The binder covers a patch of short helices and connecting loops, rich in glutamate, threonine and serine, on a carboxymuconolactone decarboxylase-like domain-containing protein from Natronolimnobius sp. AArcel1. Every structure and binding effect described here is inferred by computation, and none has been observed experimentally.

The target: MNTELWTETGLTSQESECVILAIARAMDFDYQWHDHVIAARERAGLSRDTILAISREETDAIDEPNRSLVEYAFEFVETAGNISEKTHERIASEYSDNTIAGLAILAGYYVSMVHILRVLDIRLEEEFVGWELENYNS

The starting nanobody: EVQLVESGGGQVETGGSLRLSCQASGSLLSLSRVAWFRQRPGKEREFVATIVRVDGRKTYGSSVKGRFTISRDNAKSTVYLQMNSLKPEDTAVYYCYADNPYSYSWGQGTQVTVSS

Here is the predicted structure of the unmutated complex.
Amino acid sequence: MNTELWTETGLTSQESECVILAIARAMDFDYQWHDHVIAARERAGLSRDTILAISREETDAIDEPNRSLVEYAFEFVETAGNISEKTHERIASEYSDNTIAGLAILAGYYVSMVHILRVLDIRLEEEFVGWELENYNS
Amino acid sequence: EVQLVESGGGQVETGGSLRLSCQASGSLLSLSRVAWFRQRPGKEREFVATIVRVDGRKTYGSSVKGRFTISRDNAKSTVYLQMNSLKPEDTAVYYCYADNPYSYSWGQGTQVTVSS
């Protein structure tokens, strides 16, 4: 089963993948980046330009609401969840309280997956797509 | 696993309208997100519109916003894409997509052709 448990958060597929990719990038975790580039391109329809902007941390190049979600995810990782009032207000302007709770849970889940998979030494069994999609043509 | 069947495609002149349907084999209440994608000739599949079950929130691709509307009818287990002000650039195979926590599915697609 390849469906994400977080389909019930109230985020679209694109919004969810933005958060997941940002966390993978912020934590430099190639396994999560690789799997979720594929999901983002093939199931969510997230543009290559947006993925590249996430990889380069060039959030000004990302359209709303995805920009705010990527910035939230970067801040989530950097501050260990101590989200600033400014960042919270941007998210709250677009999303219900239930969705904001789901976003926090999604972010925490994927941070935990980075830790778990690293501890278990889980490695890619195929060529890494590349941080700038060097090896991925879709 | 849910089965999705698209219908309503066809040929229409520029400026015309079409309504696509995506009928699910089970209740829409069991689906977390339903979306429309399209694949234009020689192009990659691209996002068109989505509706999220939890709060009914809808989002649209930039090229269709203001012209296309996604909606649902839970009693008929059907999601619709109302396409207005059609342009030749909208010519594509349109696909329905849906997911839940357990699985995801794609429909087989329906052809829309917009003639000059």
């Amino acid at each position: 089963m390849n469906t994400e448990l977080w389909t019930e958060t109230g985020l679209t597929s694109q919004e969810s993948e933005c958060v997941i990719l940002a966390i993978a990038r912020a934590m430099d975790f190639d396994y999560q980046w690789h799997d979720h580039v594929i999901a983002a391109r093939e199931r969510a329809g997230l543009s290559r330009d947006t993925i590249l902007a996430i990889s380069r941390e060039e959030t000004d190049a990302i359209d709303e609401p995805n920009r705010s979600l990527v910035e939230y995810a970067f801040e989530f990782v950097e501050t260990a969840g101590n989200i600033s009032e400014k960042t919270h207000e941007r998210i709250a302007s677009e999303y219900s309280d239930n969705t904001i709770a789901g976003l926090a849970i999604l972010a925490g889940y994927y941070v935990s997956m980075v830790h778990i998979l690293r501890v278990l030494d889980i490695r890619l069994e195929e060529e890494f797509v590349g941080w700038e999609l060097e090896n991925y043509n879709s | 696993e849910v089965q999705l069947v698209e219908s309503g495609g066809g040929q229409v002149e520029t400026g015309g309208s079409l309504r696509l349907s995506c009928q699910a084999s089970g209740s829409l209440l069991s689906l977390s997100r339903v979306a429309w994608f399209r694949q234009r000739p020689g192009k990659e599949r691209e996002f068109v519109a989505t509706i999220v079950r939890v709060d009914g929130r809808k989002t649209y691709g930039s090229s269709v916003k203001g012209r296309f509307t996604i909606s649902r009818d839970n009693a008929k287990s059907t999601v619709y894409l109302q396409m207005n002000s059609l342009k030749p650039e909208d010519t594509a195979v349109y696909y329905c997509y849906a997911d839940n926590p357990y699985s995801y599915s794609w429909g087989q697609g329906t052809q829309v052709t917009v003639s000059s």

Residues are numbered straight along each chain, without an antibody numbering scheme. Substitutions are always in the binder, and each round is compared with the baseline, the best design so far.

Round 1 makes Val52Thr in CDR2, where the valine rests against the target's Gly10 and Thr12. The variant comes out far behind in the prediction, with no reliable placement on the target. Threonine is nearly valine's shape, so the likely problem is a hydroxyl where a methyl suits the surface better.

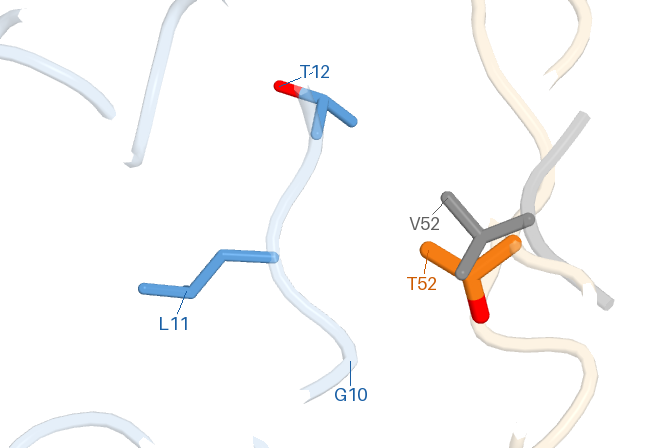
Val52Thr beside target Gly10, Leu11 and Thr12, with the old side chain gray, the new one orange and the target's residues blue. Throughout, dashed lines are the polar contacts of just the one model drawn; some don't hold up in repeat predictions, and the text doesn't count them.

Round 2 pairs Ser32Met with Arg33Lys in CDR1. The serine hydrogen-bonds to the target's Thr7 and Glu8, and the arginine to its Ser13, Ser16 and the backbone of Leu11 and Thr12. The modelled interaction gets much weaker, and the binding position becomes uncertain. Methionine lacks the hydroxyl and lysine cannot reproduce arginine's spread of donors, but either could be responsible.

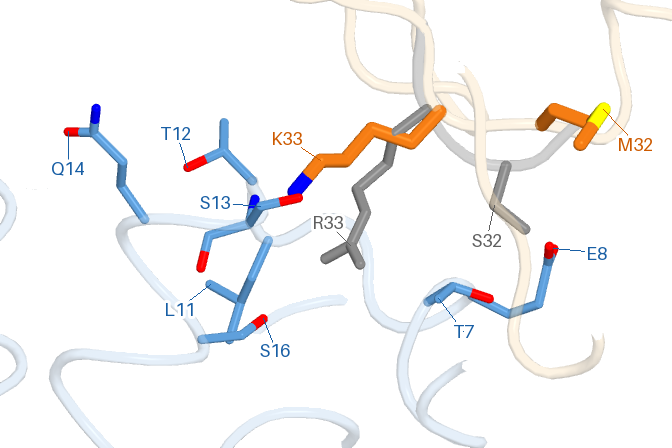
Ser32Met and Arg33Lys, laid onto the earlier pose, near target Thr7, Glu8, Thr12 and Ser13.

Round 3 tries Asp99Ser in CDR3, at an aspartate that only grazes the target's Thr7 and Ser13. This is predicted to be very damaging, leaving no trustworthy model of the complex. Such light contacts don't explain the loss, though the carboxylate may help shape the loop.

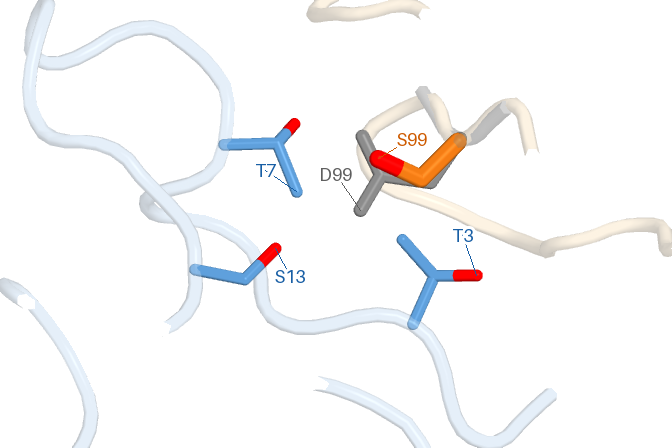
Asp99Ser, laid onto the earlier pose, near target Thr3, Thr7 and Ser13.

In round 4, Arg53Ser replaces a CDR2 arginine that forms a salt bridge with the target's Glu8. The design falls far behind in the prediction and finds no settled pose. Serine has neither the charge nor the reach for that bridge, which probably matters on this acidic helix.

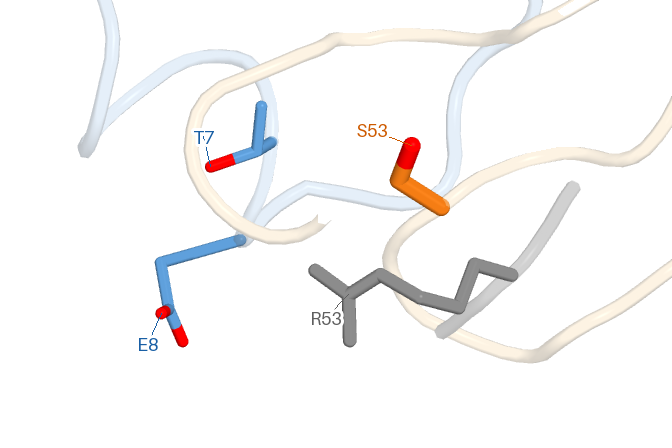
Arg53Ser near target Thr7 and Glu8.

Round 5 combines Asn100Gln and Tyr102Lys in CDR3. Both original residues brush the target's Thr3, and the asparagine also skims Thr7. The modelled interaction weakens sharply, with no dependable docking. The old contacts offer little explanation, and the two effects cannot be separated.

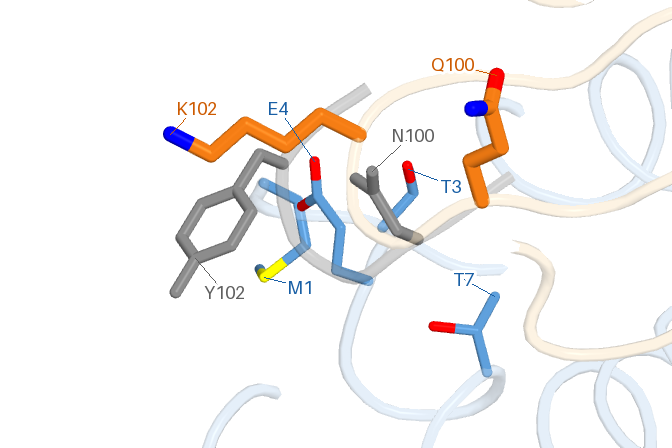
Asn100Gln and Tyr102Lys near target Thr3, Glu4 and Thr7.

Round 6 makes Thr50Tyr and Tyr102Phe. The CDR2 threonine lies against the target's Thr12, while the tyrosine has only its faint contact with Thr3. Together they are predicted to be highly damaging, and the pose is again unreliable. A ring may be too bulky at position 50, although losing the hydroxyl at 102 could also contribute.

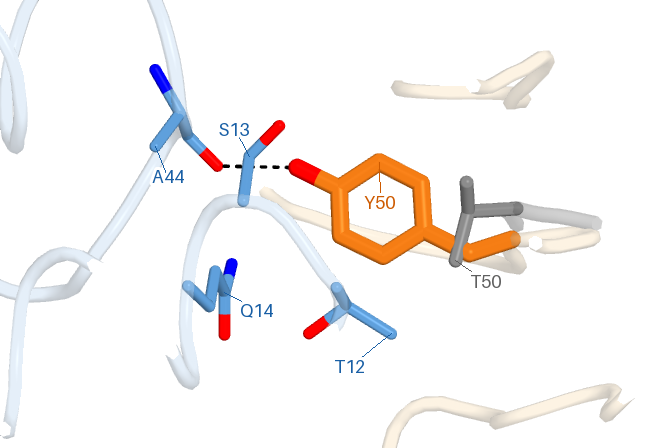
Thr50Tyr near target Thr12, Ser13, Gln14 and Ala44.

Round 7 returns to the arginine paired with the target's Glu8, this time with Arg53Lys. It comes out far behind in the prediction, without a convincing placement. With both serine and lysine faring badly, positive charge alone seems insufficient. Arginine's longer reach and flat guanidinium group, which can meet both carboxylate oxygens, may be what counts.

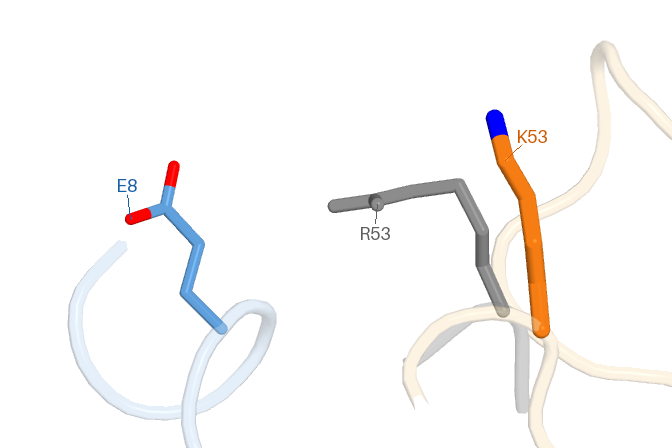
Arg53Lys beside target Glu8.

Round 8 brings Asp55Glu to CDR2, where the aspartate makes marginal contact with the target's Thr99. The modelled interaction gets stronger, and this becomes the baseline. Glu55 hydrogen-bonds to the target's Ser96, plausibly because one more methylene brings the carboxylate within range. Binder Val54 also settles against target Gly10, while contacts with the target's Gly45 and Tyr95 drop away.

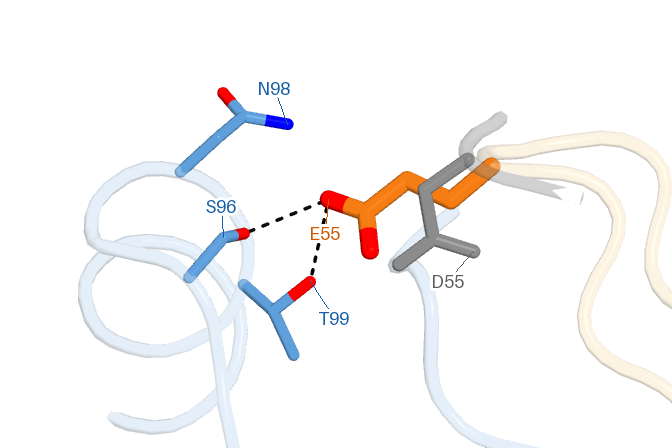
Asp55Glu near target Ser96, Asn98 and Thr99.

Round 9 couples Glu55Thr with Pro101His. The glutamate holds that bond to the target's Ser96, and the CDR3 proline sits against its Glu8. The pair is predicted to be severely damaging, and no clear binding position emerges. Threonine is probably too short for the bond, and histidine gives up proline's backbone restraint, so the blame could lie with either.

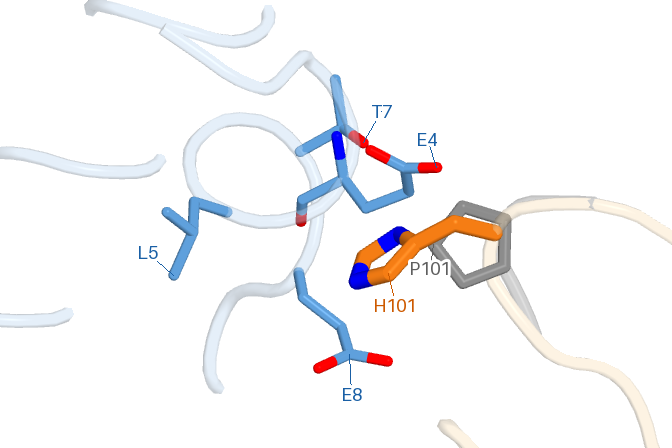
Pro101His, laid onto the earlier pose, near target Glu4, Leu5, Thr7 and Glu8.

Round 10 tests Arg33Gln. In the baseline, this CDR1 arginine lies along the target's Thr12 and Ser13 and hydrogen-bonds to Ser13, Ser16 and the Leu11 backbone. The variant comes out ahead in the prediction and is carried forward. The pose shifts, with Gln33 still against Thr12 and now bonding to Ser13 and Gln14.

The framework moves too: binder Phe37 trades target Ala44 for Gln14 and Gly45, and binder Glu44 bonds to the backbone of target Arg48, while binder Val52 leaves Thr12. A smaller, neutral amide that can both donate and accept hydrogen bonds may let the whole nanobody seat itself better.

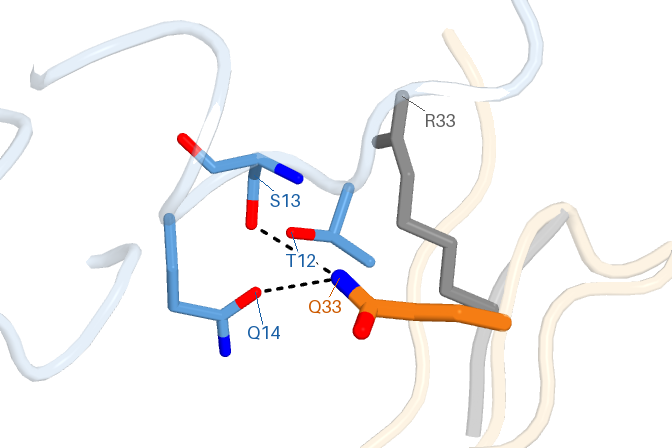
Arg33Gln near target Thr12, Ser13 and Gln14, with the old binder laid onto the new pose.

Round 11 makes Lys58Ile at a CDR2 position with no consistent target contact. It is predicted to be advantageous and joins the baseline. The isoleucine stays clear of the target too, while binder Ser32 gains contact with target Thr7 and binder Tyr97 loses contact with target Arg43. These changes don't explain the gain, but a beta-branched residue might steady the local strand.

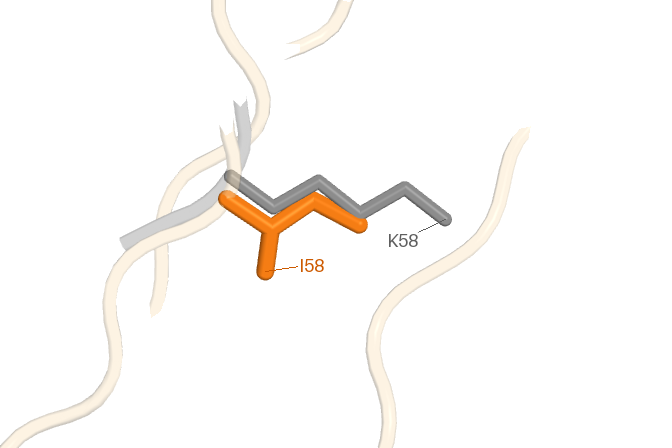
Lys58Ile, with no target residue close enough to be drawn.

In round 12, Glu55Asn replaces the partner of the target's Ser96. The modelled interaction gets much weaker. Asn55 only skims the target's Gly10 and Thr99, and neighboring contacts reshuffle, with some gained at its Glu8 and others lost at Thr7. Like the original aspartate, asparagine appears too short to reach Ser96, and it also lacks the charge.

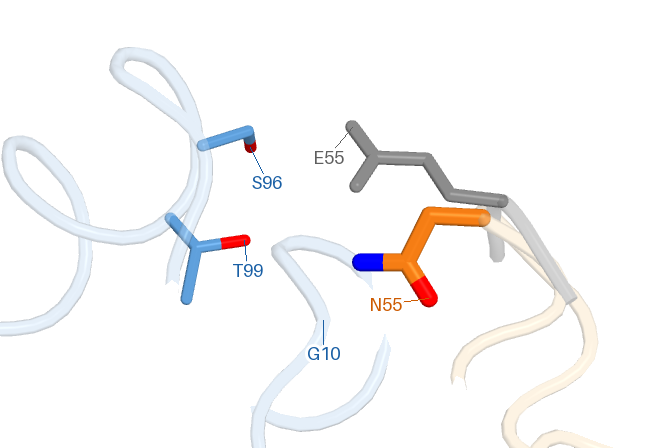
Glu55Asn near target Gly10, Ser96 and Thr99.

Round 13 makes Leu29Asp and Ser32Asn in CDR1. The leucine has no lasting target contact, and the serine leans on the target's Thr7. This pair comes out ahead in the prediction and becomes the baseline. Asp29 remains off the interface and Asn32 stays on Thr7, but CDR2 engages more: Val52 meets target Gly10, Val54 meets target Glu8, and Arg53 regains its salt bridge to Glu8. The benefit looks indirect, and neither substitution can be credited alone.

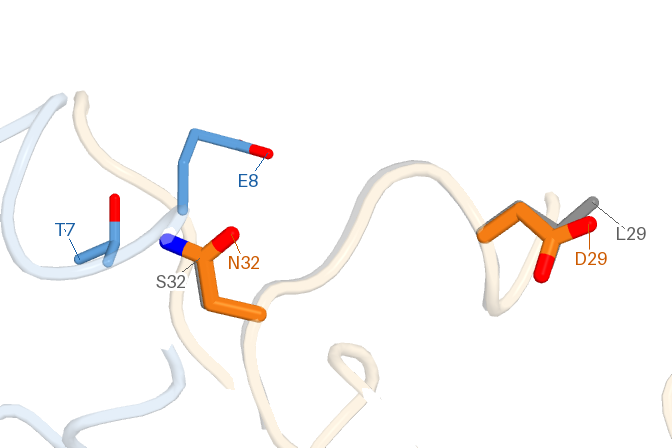
Leu29Asp and Ser32Asn, shown with target Thr7 and Glu8.

Round 14 applies Asn32Arg to the residue resting on the target's Thr7. The predicted damage is large. Arg32 hydrogen-bonds to the target's Ser13 but comes close to its positively charged Arg43. Binder Tyr97 loses its own bond to Ser13, and binder Arg57 and Ser62 lose links to target Glu94 and Asp63, respectively. Charge repulsion and competition for Ser13 probably outweigh the new bond.

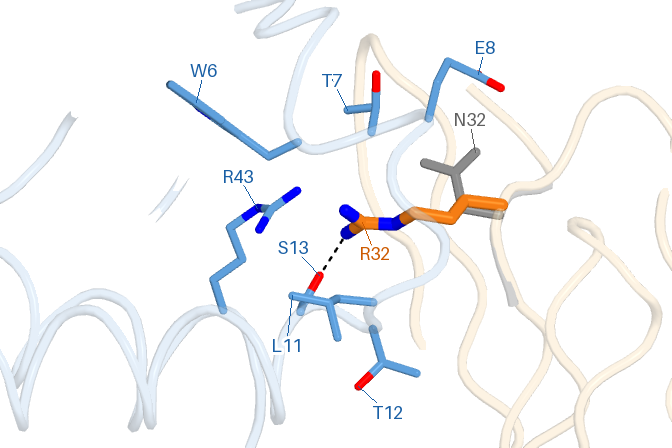
Asn32Arg near target Thr7, Ser13 and Arg43.

Round 15 tries Glu55Tyr, again at the glutamate bonded to the target's Ser96. It comes out behind in the prediction. The tyrosine merely brushes the target's Ser96 and Asn98, suggesting that length is not enough without a flexible, well-placed hydrogen-bond acceptor.

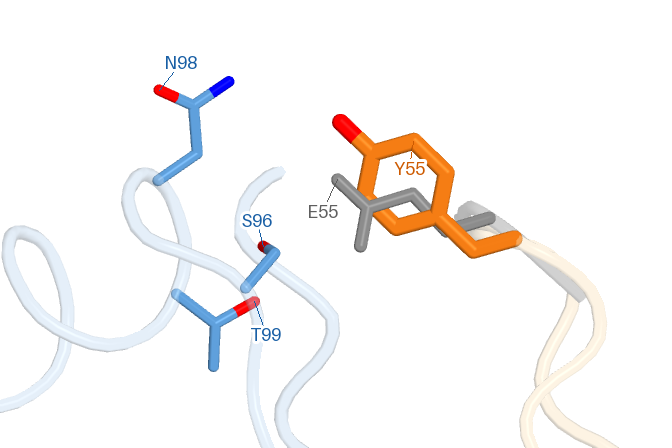
Glu55Tyr near target Ser96, Asn98 and Thr99.

The best design overall is the one from round 13, carrying Leu29Asp, Ser32Asn, Arg33Gln, Asp55Glu and Lys58Ile. It comes out far ahead of the start in the prediction, with a confidently modelled interface.

Its sequence: EVQLVESGGGQVETGGSLRLSCQASGSLDSLNQVAWFRQRPGKEREFVATIVRVEGRITYGSSVKGRFTISRDNAKSTVYLQMNSLKPEDTAVYYCYADNPYSYSWGQGTQVTVSS

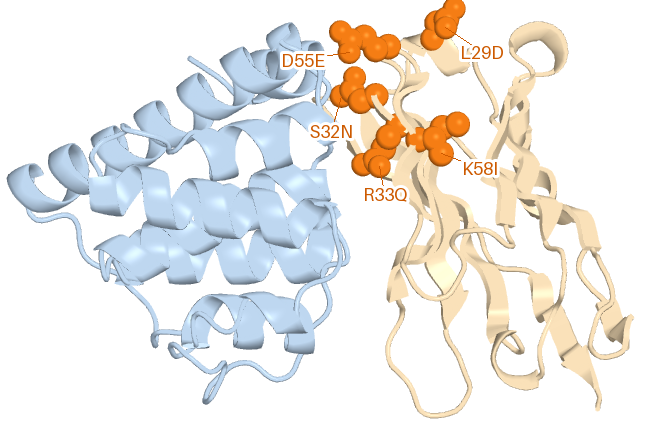
The final complex, with the target pale blue, the binder pale orange and side chains that differ from the start as orange spheres.

For this target, the predictions favor a CDR2 with arginine at 53 for the target's Glu8, nonpolar valine at 52 against its Gly10, and glutamate at 55 to reach its Ser96. In CDR1, they favor a small polar residue at 32 over the target's Thr7 and glutamine at 33 beside its Thr12 and Gln14. Away from the interface, isoleucine at 58 is preferred to lysine.

Other binder residues carry the modelled interface as well, mostly untested by substitution. Arg57 forms salt bridges with the target's Glu15 and Glu94, Tyr97 and Asp99 bond to its Ser13, and Tyr104 lies along its Glu42 and Arg43. In the framework, Phe37 and Trp106 cover target Gly45, and Glu44 pairs with target Arg41.

The predictions argue against a long positive side chain at binder position 32, near the target's Arg43, and against shortening position 55 or making it aromatic. They also discourage swapping Asp99 for serine despite its initially faint contacts, and assuming that look-alikes such as threonine at 52 or lysine at 53 will do the same job.